The target was a four helix bundle protein from the Microgenomates group, possibly just one domain of it: MDSEIKSYKDLKIWQLATELIIKSYRLLNTFPREEKFGIVSQAKDSVVSVAANIAESFGRYHFKDRLKFIYNSRGSLLETESHLIISEKLGFIKANNKSLYLEILLDIKILGIKINNYISSLSKTINHYKS

The starting design was an 83-residue minibinder: DDDDDSDELLRLAIAVARAFIDGDDDEAARSFEKLMARLDKVPDNHDSTLDAVREIFSLGFTLLGGDPRAQRRFEELERRVDR

Modelled complex:
Amino acid sequence: MDSEIKSYKDLKIWQLATELIIKSYRLLNTFPREEKFGIVSQAKDSVVSVAANIAESFGRYHFKDRLKFIYNSRGSLLETESHLIISEKLGFIKANNKSLYLEILLDIKILGIKINNYISSLSKTINHYKS
Amino acid sequence: DDDDDSDELLRLAIAVARAFIDGDDDEAARSFEKLMARLDKVPDNHDSTLDAVREIFSLGFTLLGGDPRAQRRFEELERRVDR
């Protein structure tokens, strides 16, 4: 069955996740070199997973399977937030990057709200198709 | 009321951006915490307001670079919120 959304690329949550990845890489690339394989690597992995899980949901036939991957995306988003807050507490975010850090935190909050709305929409679709 | 919720979010976003423009880091941090707390309470179906909050934030940081187009856009948004 064809849908009005023909690709994960059409989803606002995927588009916003992509913008978040770009900003996060810009911030993370300013961290100390010693962290390249520490928190920088972990935060890059988690933020990329936000978008990757949204895209993977489109490879699933059953809405329950799609919903699982959207929940995984939300989990990766929270992991990303945790890494960045910890990074700020560790002193890795210098004064000239504070505005970018706050912009990323705002994007994470807003993306979380939009993901929750998408989960609610999918959950209504699952209930509609129960027999 | 939904219009009151949207106006409050936009006012908070503008307050953060203005504090950064003014170089008042303490006020920026306080205003940001208020904005984040208020976002936890936003009702469903406020996507256009959330998009506007992001735009205000982005314009505020662009204004630190002195872009005249960003300044005009930011002032336009301030006027709409004050109405």
């Amino acid at each position: 069955m064809d849908s009005e959304i023909k690709s994960y690329k059409d989803l606002k949550i995927w588009q916003l996740a992509t913008e978040l990845i770009i900003k996060s890489y810009r911030l993370l690339n300013t961290f100390p070199r010693e962290e390249k394989f520490g928190i920088v690597s972990q935060a890059k992995d988690s933020v990329v997973s936000v978008a990757a899980n949204i895209a993977e949901s489109f490879g699933r036939y059953h809405f329950k399977d799609r919903l699982k991957f959207i929940y995984n995306s939300r989990g990766s988003l929270l992991e990303t937030e945790s890494h960045l807050i910890i990074s700020e507490k560790l002193g890795f975010i210098k004064a000239n990057n504070k505005s970018l850090y706050l912009e990323i935190l705002l994007d994470i909050k807003i993306l979380g709200i939009k993901i929750n709305n998408y989960i609610s929409s999918l959950s209504k679709t699952i209930n509609h198709y129960k027999s | 009321d939904d219009d009151d919720d949207s106006d409050e979010l936009l006012r908070l976003a503008i307050a953060v951006a203005r504090a950064f423009i003014d170089g008042d880091d303490d006020e920026a941090a306080r205003s940001f915490e208020k904005l984040m707390a208020r976002l936890d309470k936003v009702p469903d179906n406020h996507d256009s307001t959330l998009d506007a909050v992001r735009e205000i934030f982005s314009l505020g940081f662009t204004l630190l670079g002195g872009d005249p187009r960003a300044q005009r856009r930011f002032e336009e948004l301030e006027r709409r919120v004050d109405r």

The site lay mainly along one target helix, where L102, L105, L106, I110 and I113 formed a hydrophobic strip bordered by S99, E103, D107, K109 and K114. The binder covered it with helices 2 and 3, plus F20 from helix 1. All structures and binding outcomes here were computed, and none was measured.

## Variant 1

L39->W + R54->H ranked worse than the starting design. On binder helix 2, tryptophan added target L106 and I110 to leucine's contacts. On helix 3, histidine hydrogen-bonded to target E19 but gave up arginine's salt bridges to E19 and D107. Binder M36, L50 and F57 also lost some packing, so the larger ring may have gained contact at its neighbors' expense.

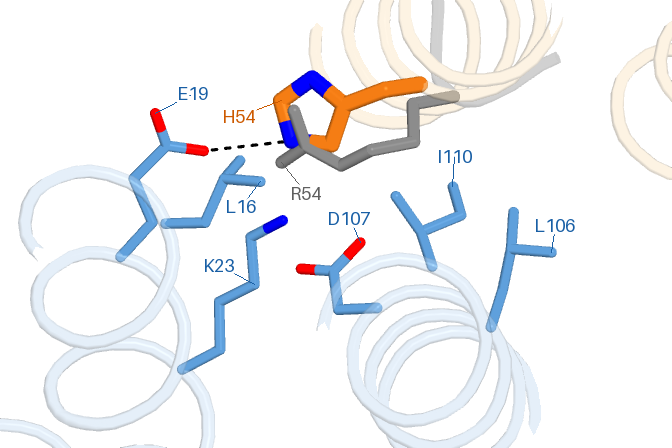
R54->H is shown with the old side chain in gray, the new one in orange, and target residues including E19, D107 and I110 in blue. Dashes in these pictures mark polar contacts in a single prediction; the text goes by what most predictions agree on, which may be fewer bonds.

## Variant 2

M36->L + L39->D gave a far poorer predicted binder, with no reliable placement on the target. The original helix 2 pair had covered target L105, L106, K109 and I113. Burying a charged aspartate there would be costly, though the loss of methionine may also have mattered.

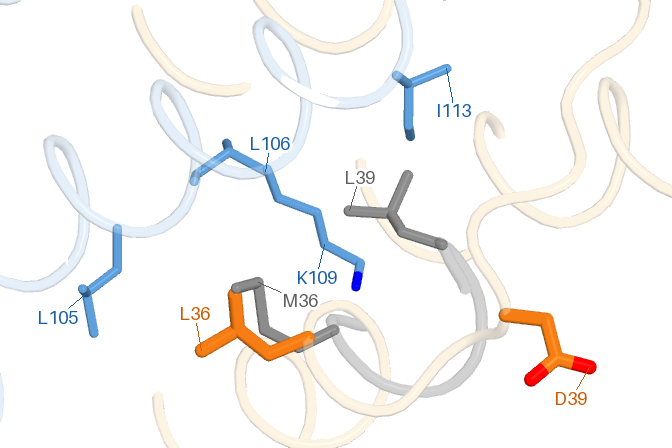
M36->L + L39->D is shown with target L105, L106, K109 and I113.

## Variant 3

F32->H + F61->T ranked better and became the current lead. Histidine on helix 2 kept the packing against target L102 and L105 and added a hydrogen bond to the L102 backbone. Threonine on helix 3 stayed against target S99 and hydrogen-bonded to E103, while binder L35 picked up target L106. Both new polar groups thus found partners, and either could explain the gain.

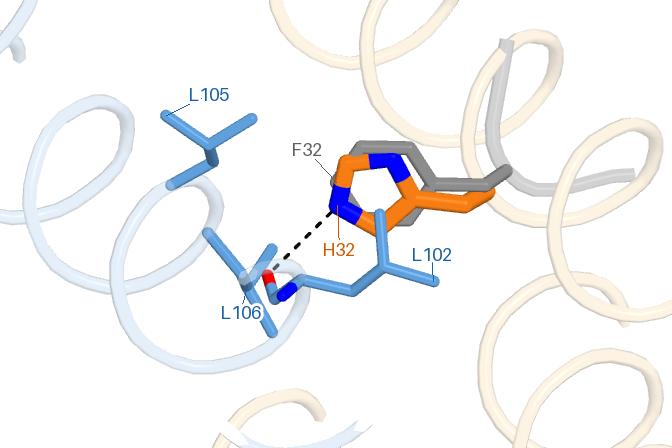
F32->H appears beside target L102, L105 and L106.

## Variant 4

D40->E + D51->W was predicted to destabilize the complex greatly. Glutamate preserved the salt bridge from helix 2 to target K109, but tryptophan on helix 3 lost the one to K114 and found no lasting partner. The binder shifted, and its T61 lost the hydrogen bond to target E103. Removing the charge seems the likelier cause.

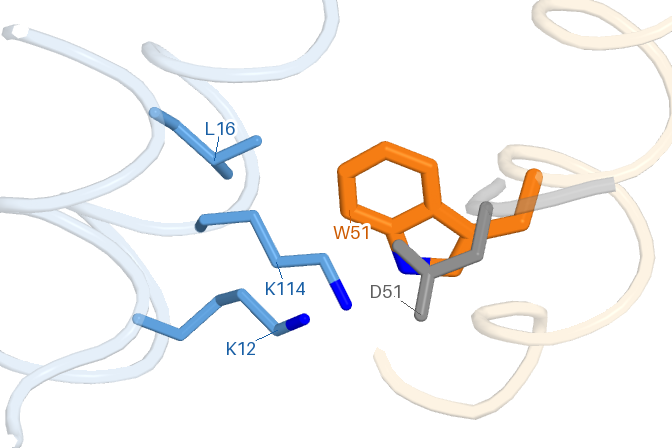
D51->W is drawn with target K12, L16 and K114.

## Variant 5

D25->V + R72->A left the ranking about level and was not kept. Valine on helix 2 gained packing against target K98, while position 72 on helix 4 made no consistent contact in either form. The added contact brought no evident benefit.

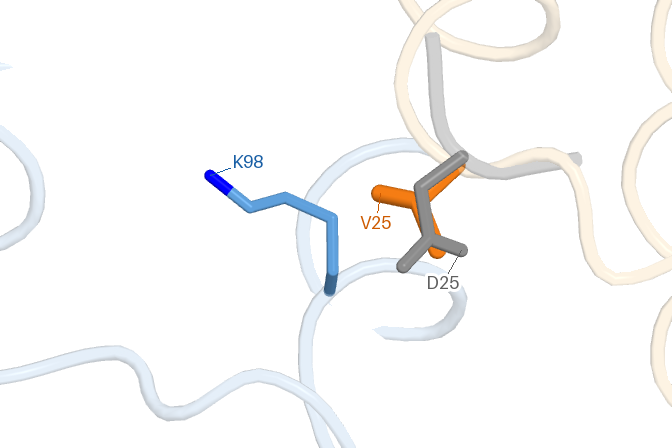
D25->V is shown with target K98.

## Variant 6

H32->I + L39->Y + R54->W + T61->Y ranked far worse than the current lead, and no dependable complex was modelled. The swaps removed the side chains that hydrogen-bonded to target L102 and E103 and formed salt bridges with E19 and D107. Lost polar pairing and added aromatic bulk were both plausible causes.

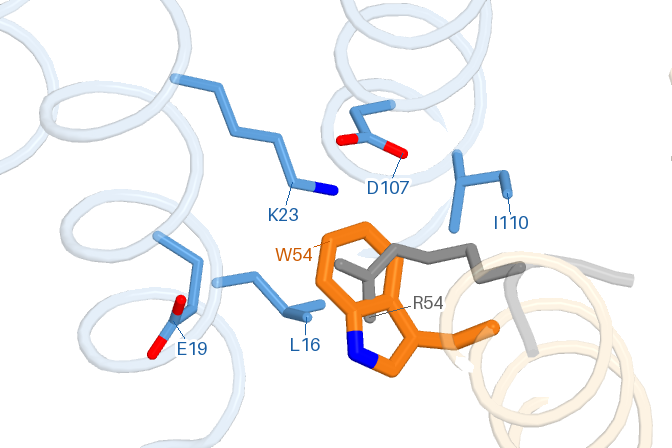
R54->W appears with target L16, E19, K23, D107 and I110.

## Variant 7

For F20->N + D44->P + R54->M + F57->A, the predicted effect was positive, and all four swaps entered the current lead. Methionine on helix 3 traded arginine's salt bridges for packing against target L16 and D107, kept I110, and removed a positive charge near target K23. A flexible, neutral chain may suit that mixed patch.

The other swaps reduced contact. Asparagine on helix 1 kept target S99 but lost L102, alanine on helix 3 only grazed target E103 and L106, and the loop proline lost a faint contact with target N117. Binder L39 meanwhile reached target I110. No single swap could be given the credit.

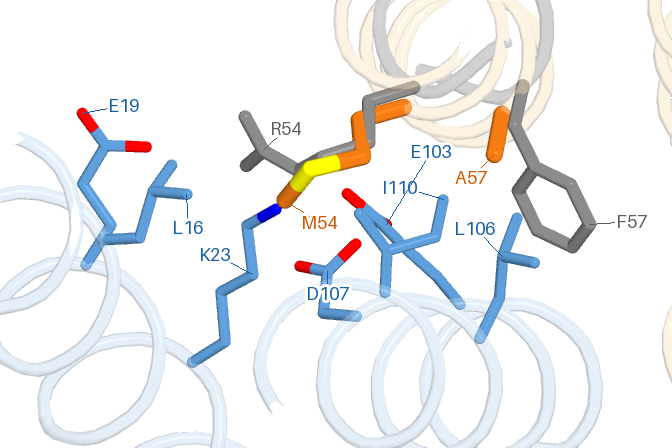
R54->M + F57->A is shown among target residues including L16, K23, E103, D107 and I110.

## Variant 8

N20->Y + T61->H made a much poorer predicted binder. Tyrosine added packing against target L102, and histidine exchanged threonine's hydrogen bond to target E103 for one to S99, along with contact with L100. Losing the E103 bond may have hurt, but the contacts hardly explain so large a drop.

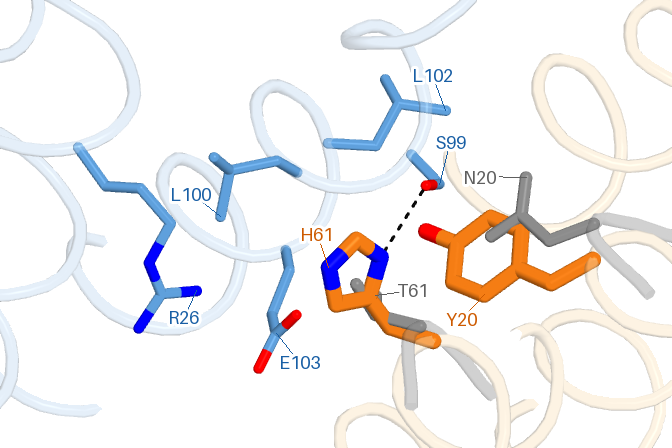
N20->Y + T61->H is drawn with target S99, L100, L102 and E103.

## Variant 9

L39->F + D40->H had a strongly negative predicted effect and left the binder's position uncertain. Leucine had fitted against target K109, I110 and I113, with the adjacent aspartate pairing with K109. Histidine cannot supply that negative charge, and a rigid phenyl ring may have fitted less well than leucine.

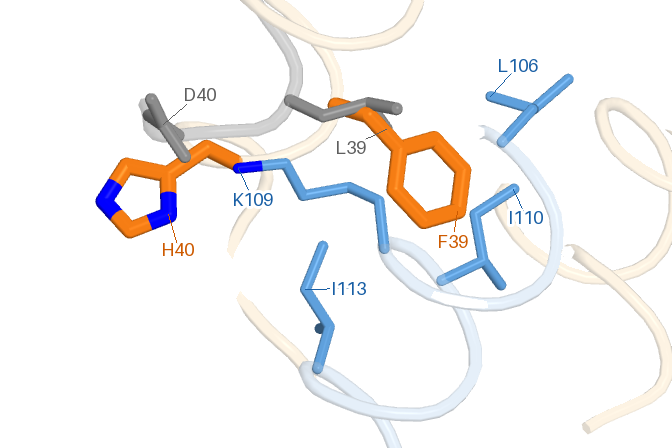
L39->F + D40->H is overlaid on the earlier design's pose, beside target L106, K109, I110 and I113.

## Variant 10

L39->A + L64->Q ranked worse. Alanine lost target I110 and scarcely reached K109 and I113, and binder L50 also lost I113. On helix 3, glutamine brushed target S99 just as leucine had. Thinner coverage of the hydrophobic strip was therefore the more likely problem.

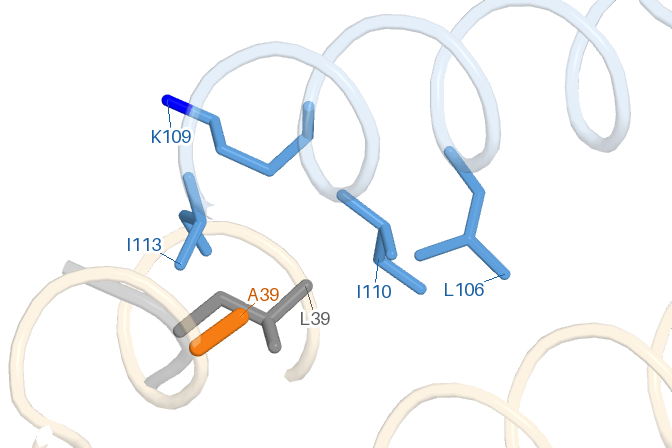
L39->A appears with target L106, K109, I110 and I113.

## Variant 11

H32->W + L35->W was predicted to destabilize the complex severely. Binder W32 still met target L102, but without histidine's backbone hydrogen bond or its contact with L105. Binder W35 reached only target L106, as leucine had, and binder N20 lost its packing against target S99. Two bulky rings on helix 2 may have disturbed the fit.

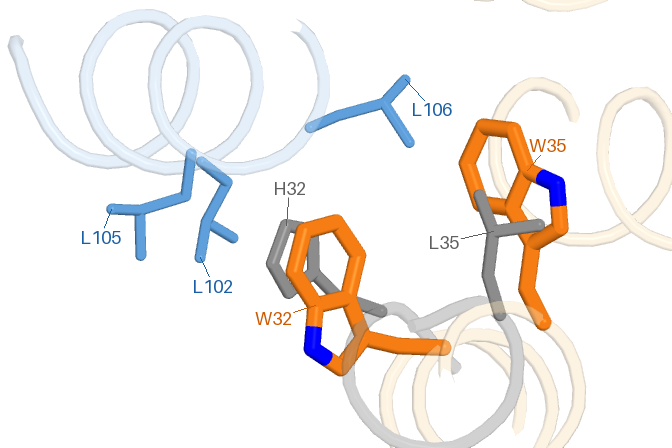
H32->W + L35->W is shown beside target L102, L105 and L106.

## Variant 12

L50->M + T61->F ranked far worse, yielding no trustworthy arrangement of the two chains. On helix 3, leucine had rested on target I110 and I113, and threonine had hydrogen-bonded to E103. Phenylalanine cannot make that bond, though its effect could not be separated from methionine's.

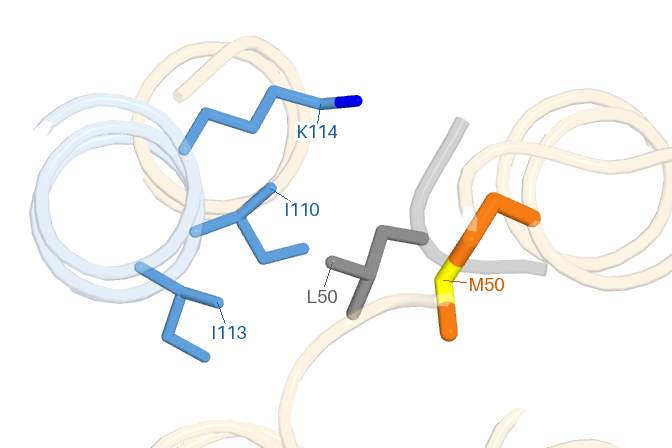
L50->M is superimposed on the earlier design's pose, with target I110, I113 and K114.

## Variant 13

L64->V + G65->D was predicted to stabilize the complex, and both helix 3 swaps joined the current lead. Valine packed against target S99, which leucine had only skimmed, while aspartate made no persistent contact. Binder N20 gained a hydrogen bond to S99, binder T61 gained one to its backbone, and binder A57 settled against target E103. This end of the interface seemed to seat more closely, although binder L50 lost target I113.

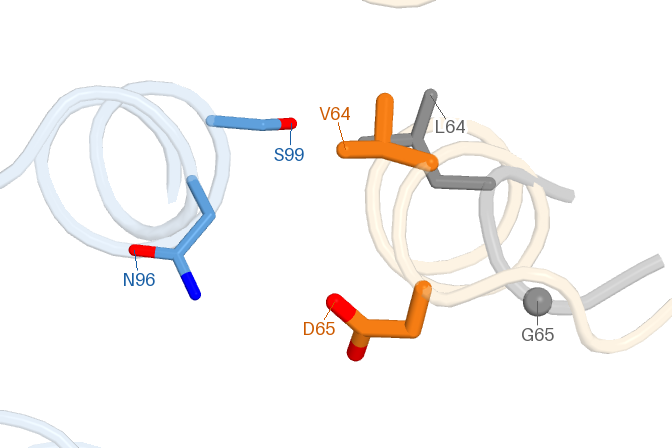
L64->V + G65->D is drawn with target N96 and S99.

## Variant 14

With N20->I + L35->K + A57->K + D65->M, the predicted effect was large and negative, and the binder could not be placed reliably. Isoleucine removed the group that hydrogen-bonded to target S99, and lysine put a charge where leucine had covered target L106. Either might have outweighed any attraction between binder K57 and target E103.

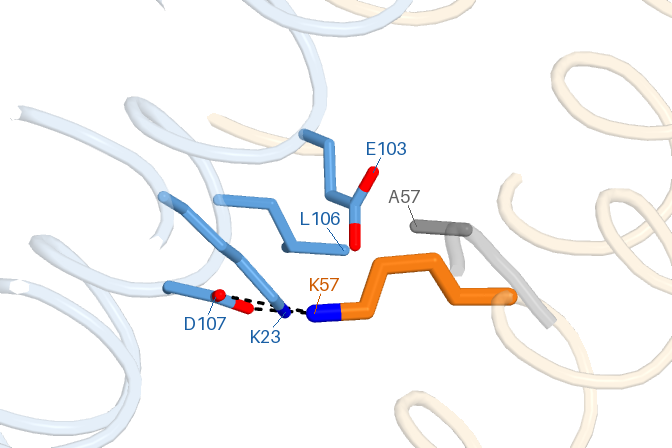
A57->K appears with target K23, E103, L106 and D107.

## Variant 15

A57->R + S58->A ranked far worse than the current lead. Arginine packed against target E103 and L106 and hydrogen-bonded to the S99 backbone, but formed no salt bridge. Binder position 58 remained marginal. Binder N20 and H32 lost their hydrogen bonds to target S99 and L102, suggesting that the long side chain displaced useful interactions.

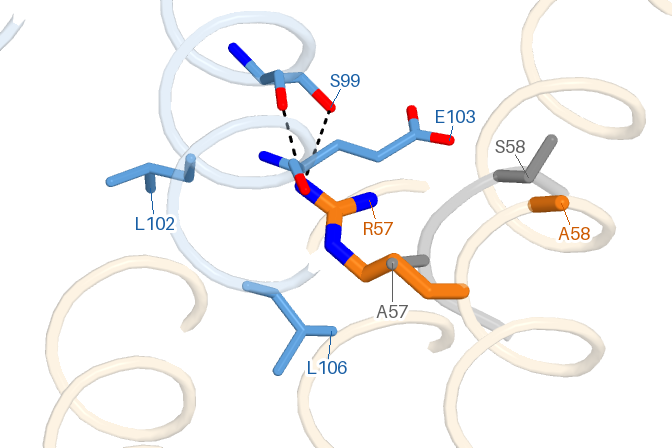
A57->R + S58->A is shown with target S99, L102, E103 and L106.

## Variant 16

A19->G + D25->V + V53->L + L77->I was roughly neutral in predicted effect, so the current lead stood. Of the new residues, only L53 on helix 3 steadily touched the target, keeping I110 but losing L106. Binder P43 and L50 gained target I113, while binder L39 lost target I110. These changes may have offset one another.

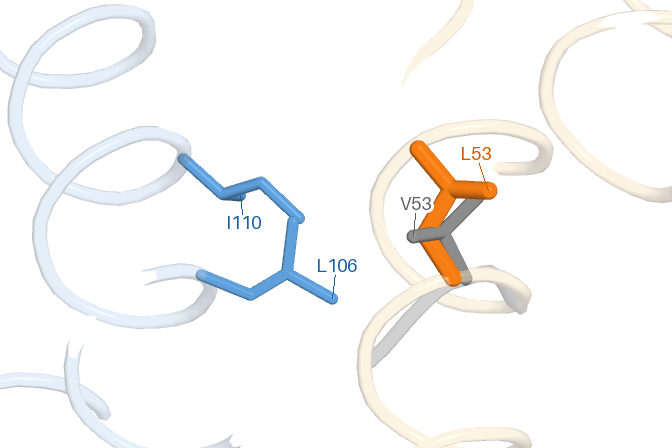
V53->L is drawn beside target L106 and I110.

## Variant 17

H32->F + V64->K produced a poorer predicted binder. Phenylalanine added target L106 but could not hydrogen-bond to the L102 backbone. Lysine made only glancing contact with target A95 and S99, and binder T61 lost its bond to the S99 backbone. Extra hydrophobic contact apparently did not make up for the looser polar network.

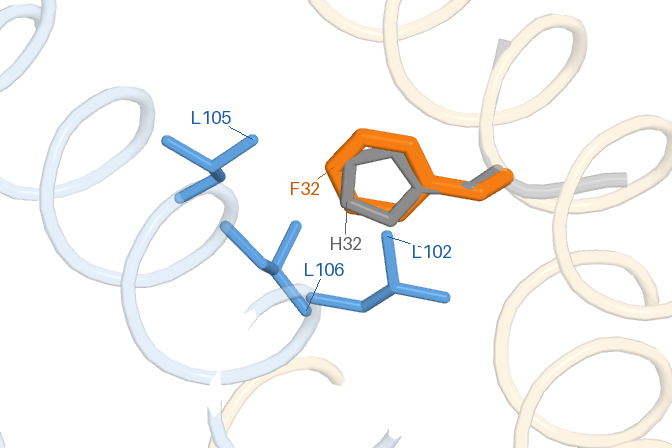
H32->F appears with target L102, L105 and L106.

## Variant 18

L35->Y + L39->F ranked far worse, and no convincing binding mode emerged. The two helix 2 leucines had covered target L106, K109, I110 and I113. Flat rings may match this surface less well than branched aliphatic chains.

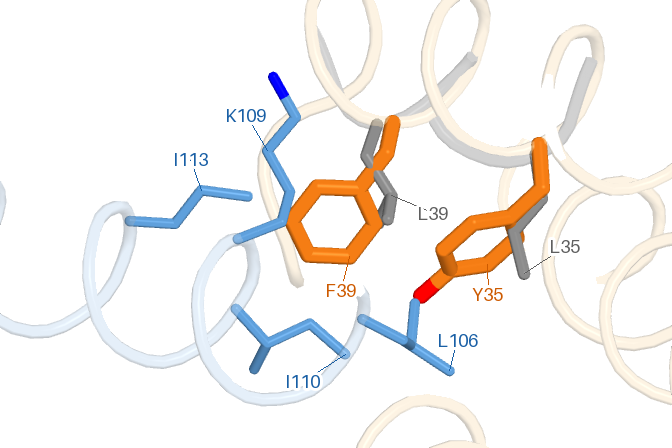
L35->Y + L39->F is laid over the earlier design's pose, with target L106, K109, I110 and I113.

## Variant 19

L50->V + D51->R was predicted to destabilize the complex sharply, leaving its geometry unresolved. Valine shortened a side chain that had rested on target I110, and arginine reversed the charge that had paired with target K114. Repulsion was a plausible cause, perhaps compounded by lost packing.

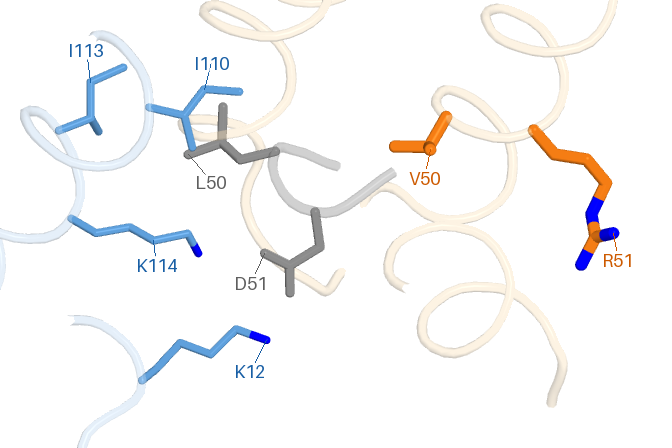
L50->V + D51->R is placed on the earlier design's pose, near target K12, I110, I113 and K114.

## The final design

Variant 13 was the best overall and ranked far better than the start, with a confidently predicted interface. It carried F20->N + F32->H + D44->P + R54->M + F57->A + F61->T + L64->V + G65->D.

Its sequence was: DDDDDSDELLRLAIAVARANIDGDDDEAARSHEKLMARLDKVPPNHDSTLDAVMEIASLGTTLVDGDPRAQRRFEELERRVDR

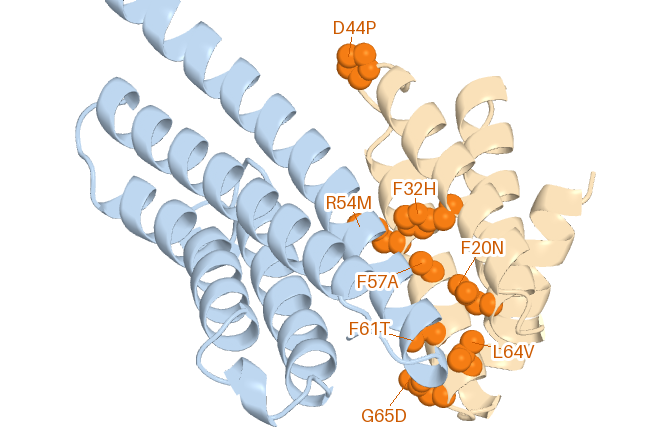
The whole final complex is shown with the target in pale blue, the binder in pale orange, and side chains that differ from the start as orange spheres.

## What this target wants from a binder

Because swaps always came in groups, the preferences of single positions are inferences. Over the target's hydrophobic strip, the predictions favored nonaromatic, hydrophobic side chains: binder L35, M36, L39, L50, V53 and M54 together covered target L106, I110 and I113. Every variant that replaced L39 ranked worse, whether the replacement was smaller, aromatic or charged. Beside the strip, the favored designs kept acidic residues, with binder D40 facing target K109, and binder D47 and D51 facing target K114.

Around target S99, L102 and E103, the predictions favored hydrogen-bonding side chains at binder N20, H32 and T61, with compact neighbors at A57 and V64. They disfavored variants with aromatic rings at binder positions 35, 39 or 61, long basic side chains at 57, or no acid at 51. Added bulk generally fared poorly when it came at the price of an existing hydrogen bond.